User: The target is a WG repeat-containing protein from Sphingobacterium, possibly just one domain of it: MLCITACAQESAIITKNDRVKWIPYQTKNKQFVYVDSAFQKKLSQEFHWAQPFTSTGYALVANEKDQTGIINSEGEFIEHYSDTDLQLLDLKQLTLLMKRQEYEKKLPFWKWDWNILSSYIKKTATYVKLEIRVLESNQILLKKDIPYDENEYNLATYPLNDKHLILMGTCIC

The starting design is a minibinder: MNLLPIPANIAANSEEEFYRKANEIVLRAIERDKELRDAGQIKVLVRKSDGSRVILVASIYYSEKLGRYILAIFELPQ

In silico complex, binder last:
């Protein structure tokens, strides 16, 4: 069915496994580069900040403008720098990309928040556009707008089992 | 590699719990110590409940857009 294509995909996966051992290393210029276990530089690029590669060879990086992007193990951007809130979740055999954007939604009048004590009427609500995608296949697992909950944290980077996604944030005070 | 170290004792039944606890320890440490928070990367000397030891690296990033610190915690290569 997929003899030649499957072989090419399997070869890429094997190559990615070797590169997942690279770590971000901070240079004297406060920039990050990827190094191997012998501390030899592995990509020509420097980043303002960089996460380790996931098991399948994707990494979140940031520039000096606090914009995030995603690179593959060759240093090619699969998500270019933008203001979109990006997170990666390493499930060992695949990598999930979460995209999160907040926006204001106008409400119908029967959903307005009538604050009698302050004589204030809130006519909008904050919503979160959430997309979760498998990077290897580009399959969208979730694309949904949900109401914002100010008590929620960002999406957690904790491992998940194959059947469940746990939405937990890392709180940094 | 000459990273500022912090100690940690971590008892965990899973890899997820282990890194969650490591994350909390680092966050508390950088909240109280400007030198650690400004270092960009620090070393975490972990003692596990079975007595074994592991050295972690925490990369520390402050996102002005999010108004919070983001940590990347990983094992130091051999």
């Amino acid at each position: 069915m997929l003899c030649i294509t499957a072989c090419a995909q399997e070869s890429a996966i094997i190559t990615k496994n070797d590169r997942v051992k690279w770590i971000p290393y901070q240079t004297k210029n406060k920039q990050f580069v990827y190094v191997d276990s012998a501390f030899q530089k592995k990509l020509s690029q420097e980043f303002h900040w960089a996460q380790p590669f996931t098991s399948t060879g994707y990494a979140l990086v940031a520039n000096e403008k606090d914009q995030t992007g995603i690179i593959n193990s060759e240093g090619e951007f699969i998500e270019h720098y933008s203001d979109t809130d990006l997170q990666l979740l390493d499930l060992k055999q695949l990598t999930l990309l979460m995209k999160r954007q907040e926006y204001e939604k106008k409400l119908p009048f029967w959903k307005w928040d009538w604050n009698i004590l302050s004589s204030y009427i809130k006519k909008t609500a904050t919503y979160v556009k959430l997309e979760i995608r498998v990077l290897e296949s580009n399959q969208i697992l979730l694309k949904k707008d949900i109401p914002y909950d100010e008590n929620e944290y960002n999406l957690a980077t904790y491992p998940l089992n194959d059947k469940h996604l746990i939405l937990m944030g890392t709180c940094i005070c | 590699m000459n990273l500022l170290p912090i100690p940690a004792n971590i008892a965990a039944n899973s890899e997820e719990e282990f890194y969650r606890k490591a994350n909390e320890i680092v966050l508390r440490a950088i909240e109280r110590d400007k030198e650690l928070r400004d270092a960009g990367q620090i070393k975490v000397l972990v003692r596990k409940s079975d007595g074994s030891r592991v050295i972690l690296v925490a990369s520390i990033y402050y996102s002005e857009k999010l108004g919070r610190y983001i940590l990347a915690i990983f094992e130091l290569p051999q």

Advisor: All structures and binding outcomes here are computational predictions, not measured results.

User: What happens when the binder takes R20W in its first helix, K65T in a loop and F74L in its fourth strand?

Advisor: This mutant is far less likely to bind, by the model. In the starting design, the binder's Arg20 rests against the target's Tyr158, Lys65 hydrogen-bonds with the target's Asp66 and Asp83, and Phe74 lies against the target's Ile23, Pro24 and Pro52. The mutant cannot be placed reliably, so its contacts are unknown and no single replacement can be blamed. The starting design remains the baseline.

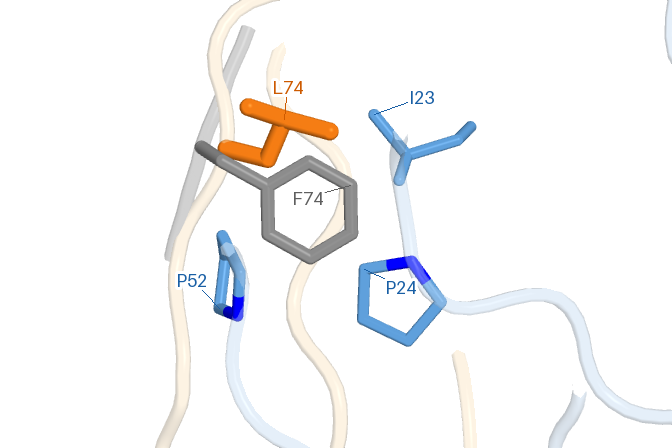
F74L is overlaid on the baseline pose near the target's Ile23, Pro24 and Pro52, with the old side chain gray, the new one orange and target residues blue. Throughout, dashed lines are the polar contacts of just the one model drawn; the text follows the consensus of the predictions, so the two can differ.

User: What about K65Y with E75F, in the fourth strand?

Advisor: The pair is predicted to weaken binding sharply, leaving no dependable pose. The binder's Glu75 only grazes the target's Ile23, whereas Lys65 bonds to the target's Asp66 and Asp83. Losing a positive charge beside those acids may matter, though the two replacements cannot be separated.

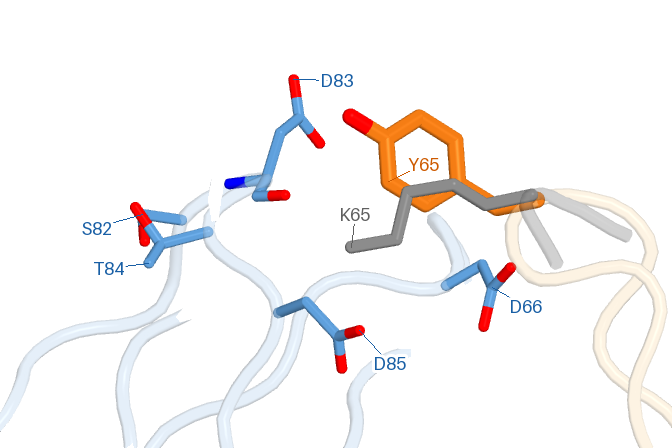
K65Y is overlaid on the baseline pose near the target's Asp66, Asp83 and Asp85.

User: And S63D alone, in the third strand?

Advisor: It underperforms badly in silico, and its placement becomes uncertain. The binder's Ser63 hydrogen-bonds to the target's Asp66. A small hydroxyl can donate that bond, while aspartate normally cannot and would probably repel the neighboring carboxylate.

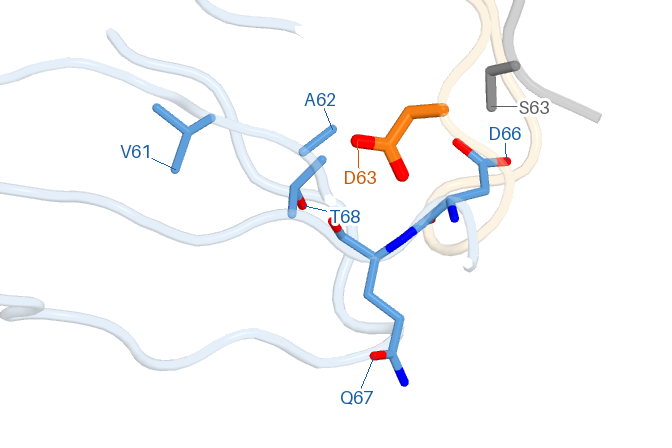
S63D is overlaid on the baseline pose near the target's Ala62, Asp66 and Gln67.

User: How does Y61R, in the same strand, fare?

Advisor: It is predicted to strengthen binding and becomes the baseline. The binder's Tyr61 lies against the target's Trp49 and hydrogen-bonds to its Asp66. Arg61 keeps the Trp49 contact, adds one with the target's Ala62 and forms a salt bridge with Asp66. Arginine probably suits this spot because its long chain can lie along a ring while its charged tip meets an acid. The binder's Ser59 also gains contact with the target's Phe32.

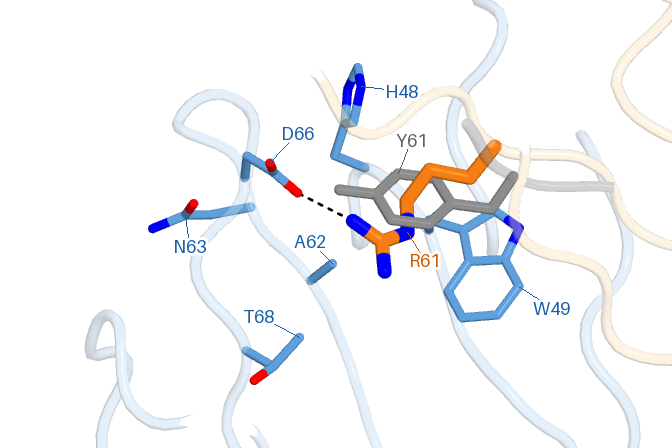
Y61R is shown with the target's Trp49, Ala62 and Asp66.

User: What does A39S do in the second helix?

Advisor: By the model, it makes the design much less likely to bind, with no trustworthy pose. The binder's Ala39 only brushes the target's Gln26, so the contacts do not explain the loss. Serine favors helices less than alanine does, which might disturb the local shape.

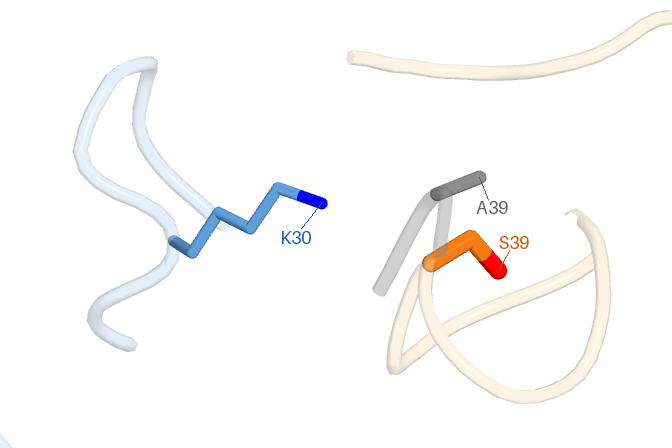
A39S is shown with the target's Lys30.

User: What about S59F, in the third strand?

Advisor: Binding is predicted to weaken greatly. The binder's Ser59 sits against the target's Phe32, and the model finds no convincing arrangement with phenylalanine there. Aromatic rings often pair well, but there may be too little room here for a second one.

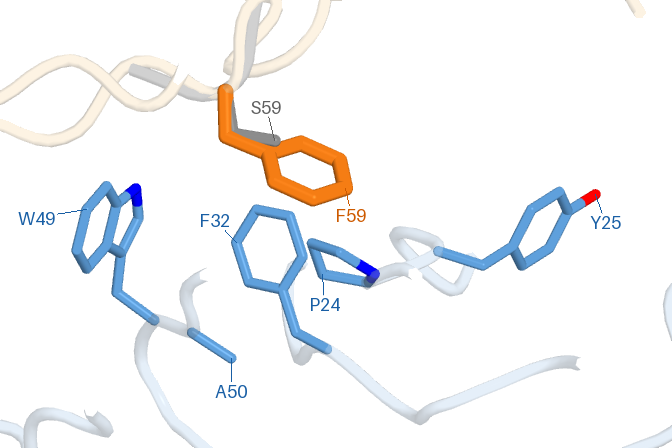
S59F is overlaid on the baseline pose near the target's Phe32, Trp49 and Ala50.

User: Suppose F74M comes with P77G, near the binder's C-terminus?

Advisor: That mutant falls far short of the baseline in silico and has no settled position. The binder's Phe74 covers the target's Ile23, Pro24 and Pro52, while Pro77 touches the target's Ile23 and Ser37. Both replacements trade a ring for something flexible, and either could loosen this patch.

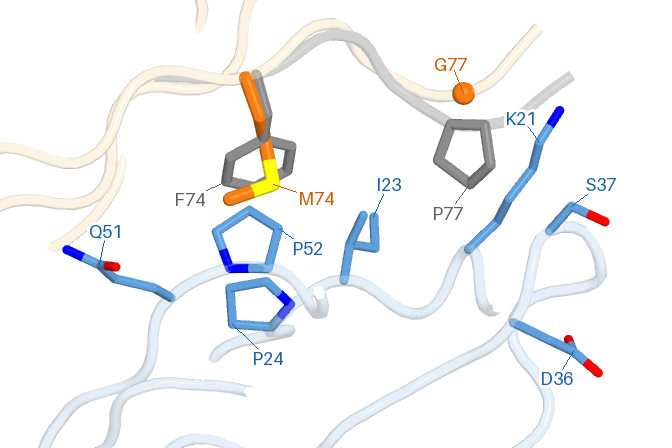
F74M and P77G are overlaid on the baseline pose near the target's Ile23, Pro24, Ser37 and Pro52.

User: How about S63E with two loop replacements, E64V and L76D?

Advisor: Together they are predicted to weaken binding severely, and no reliable complex emerges. The binder's Ser63 and the backbone of Glu64 both hydrogen-bond to the target's Asp66, while Leu76 lightly touches the target's Ile23 and Phe39. As with S63D, an acid beside Asp66 is a plausible cause, but the other replacements may contribute.

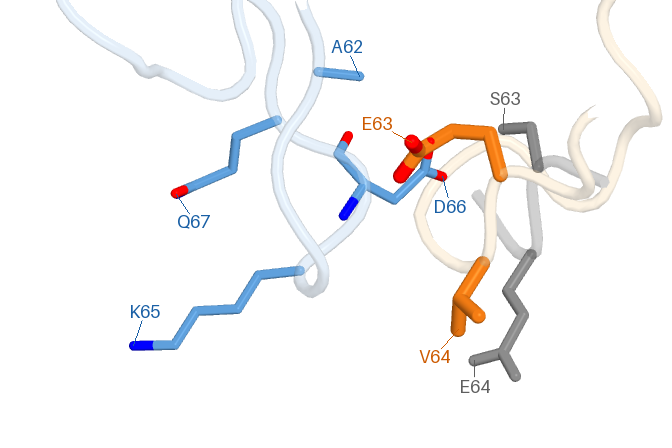
S63E and E64V are overlaid on the baseline pose near the target's Ala62, Asp66 and Gln67.

User: And Q41M in the second strand, with I60A in the third?

Advisor: The model makes this mutant far less likely to bind and cannot position it with confidence. The binder's Gln41 hydrogen-bonds to the backbone of the target's Pro24 and Gln26 and nestles against its Gln26 and Phe32. Methionine lacks the amide for those bonds. The binder's Ile60 hardly reaches the target's Trp49, but shrinking it could affect the fold, so the cause stays open.

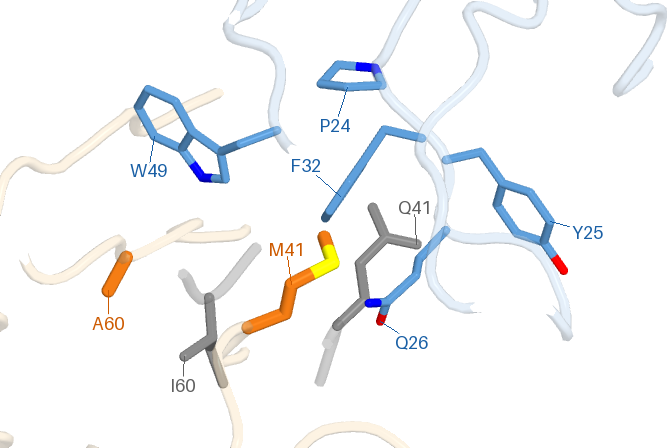
Q41M and I60A are shown with the target's Pro24, Gln26, Phe32 and Trp49.

User: What does F74M do by itself?

Advisor: It underperforms by a wide margin in silico, again without a dependable pose. Methionine is hydrophobic too, so oiliness alone seems insufficient. The target's Ile23, Pro24 and Pro52 probably need the broad, flat face of the binder's Phe74, as prolines often stack well against aromatic rings.

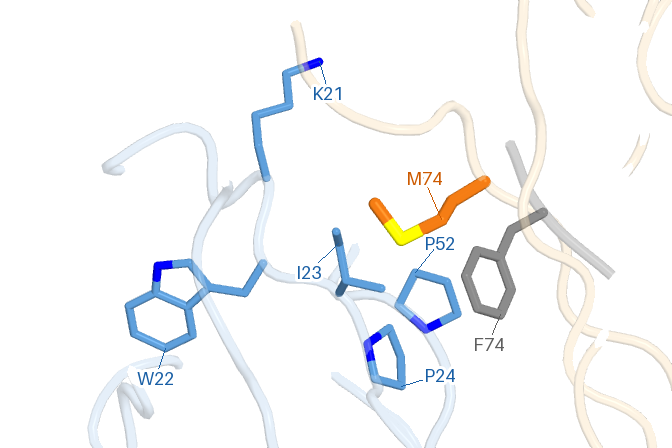
F74M is shown with the target's Ile23, Pro24 and Pro52.

User: What about N23R in the first helix, with L66R in a loop?

Advisor: This mutant is more likely to bind, by the model, and both replacements enter the baseline. Binder position 23 makes no lasting target contact before or after. Neither does the binder's Leu66, but Arg66 forms a salt bridge with the target's Asp85. That charge pairing is the likelier explanation, although neither replacement is tested alone.

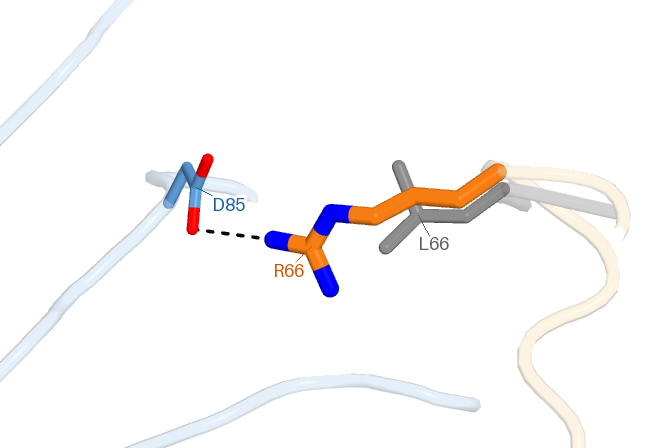
L66R is shown with the target's Asp85.

User: And D38E, in the second helix?

Advisor: Predicted binding is essentially unchanged, so the baseline keeps Asp38. Either acid at this binder position only skims the target's Lys30, and the extra length brings no new interaction.

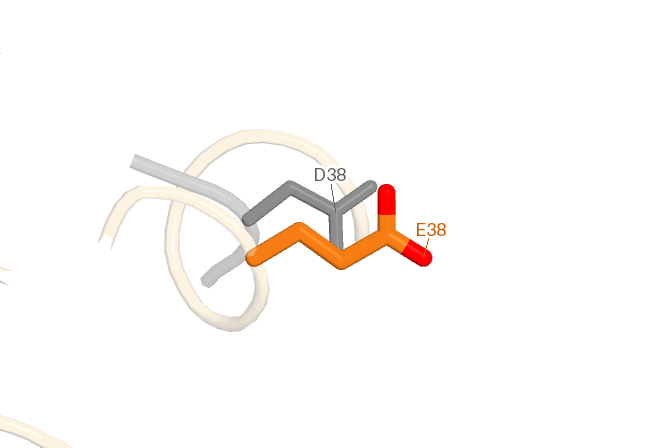
D38E is shown with no target residue close enough to draw.

User: How do S63F and K65R fare together?

Advisor: They underperform heavily in silico, with no credible placement. In the current baseline, the binder's Ser63 and Lys65 both hydrogen-bond to the target's Asp66, and Lys65 forms a salt bridge with its Asp83. Arginine keeps the charge, whereas phenylalanine adds bulk and removes the hydroxyl. That makes S63F the stronger suspect, without clearing K65R.

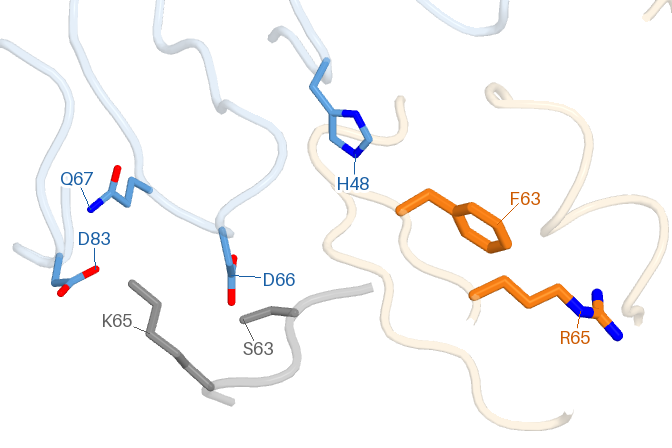
K65R and S63F are overlaid on the baseline pose near the target's Asp66 and Asp83.

User: What if R32K, in the first helix, is combined with D38E and S59N?

Advisor: The combination outperforms the baseline in silico, and all three are carried forward. Like Ser59, the binder's Asn59 touches the target's Phe32, but it adds hydrogen bonds from its own backbone to the target's Trp49 and to the backbone of the target's Ala50. The binder's Glu38 and Ala39 now make backbone hydrogen bonds to the target's Lys30 and Gln26, respectively. Binder position 32 has no steady contact either way.

Since D38E alone changes little, S59N is a plausible contributor, offering a compact polar group where phenylalanine may be too large. It is not isolated, however.

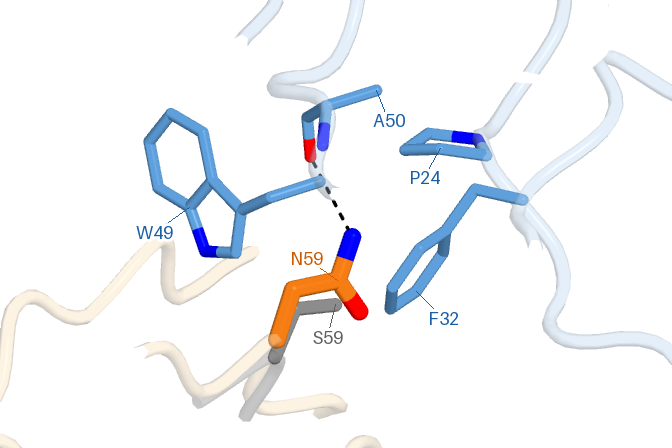
S59N is shown with the target's Phe32, Trp49 and Ala50.

User: What about A39I, Q41Y and F74I?

Advisor: Predicted binding weakens drastically, and the pose becomes unreliable. The binder's Ala39 bonds through its backbone to the target's Gln26 and Lys30, Gln41 bonds to the target's backbone at Pro24 and Gln26, and Phe74 covers the isoleucine and proline patch. Larger residues could crowd the first two sites, and isoleucine removes the ring from the third. Any of these might be responsible.

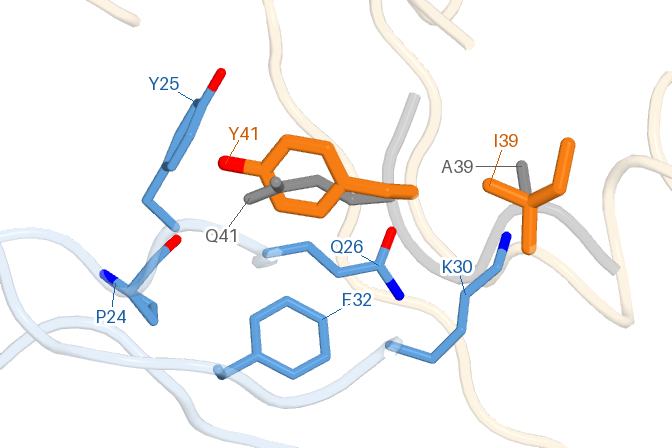
Q41Y and A39I are overlaid on the baseline pose near the target's Pro24, Gln26, Lys30 and Phe32.

User: And N2Q, near the N-terminus, with R61Q and F74L?

Advisor: This mutant is much less likely to bind, by the model, which cannot settle on a placement. The binder's Asn2 scarcely meets the target's Tyr25. R61Q removes the charge that pairs with the target's Asp66, and F74L takes the ring away from the target's prolines. Both losses fit earlier results, but their shares are unknown.

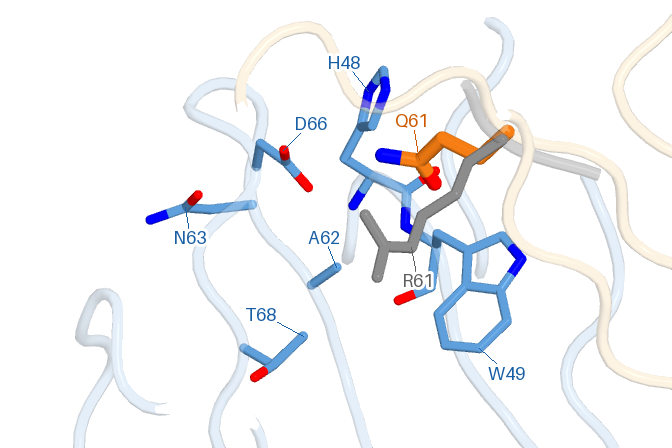
R61Q is overlaid on the baseline pose near the target's Trp49, Ala62 and Asp66.

User: Which design is best overall?

Advisor: The one carrying N23R, R32K, D38E, S59N, Y61R and L66R. It far outperforms the starting design in silico, and its interface is modelled with confidence.

Its sequence is: MNLLPIPANIAANSEEEFYRKAREIVLRAIEKDKELREAGQIKVLVRKSDGSRVILVANIRYSEKRGRYILAIFELPQ

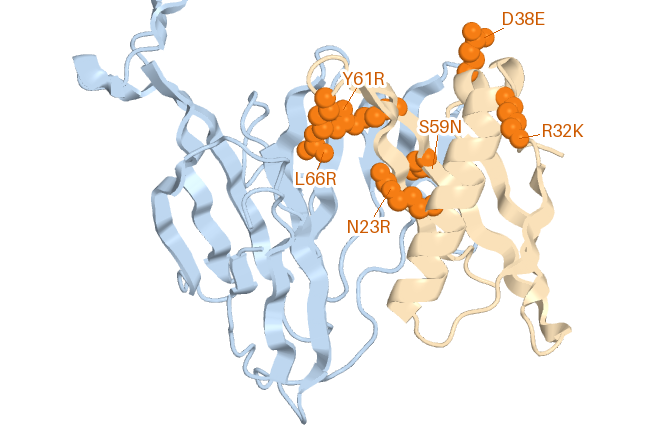
The whole final complex is shown with the target pale blue, the binder pale orange and the side chains that differ from the start as orange spheres.

User: What does this target want from a binder?

Advisor: The predictions favor positive charges and hydrogen-bond donors facing its acidic residues. The binder's Arg61, Ser63, Glu64 backbone and Lys65 converge on the target's Asp66. In the final model, the binder's Arg66 pairs with the target's Asp85 and Glu152, and Arg68 also pairs with Glu152.

They also favor an aromatic ring at binder position 74, over the target's Ile23, Pro24 and Pro52, with the binder's nonpolar Ile70 and Ala72 against the target's Trp49. Amides at binder positions 41 and 59 appear well suited to bonding with the target's backbone, and position 39 fares best as alanine.

On single replacements, the predictions argue against aspartate at binder position 63, phenylalanine at 59, serine at 39 and methionine at 74. Replacing the binder's Gln41 or Lys65 also looks risky, though that evidence comes only from combined replacements.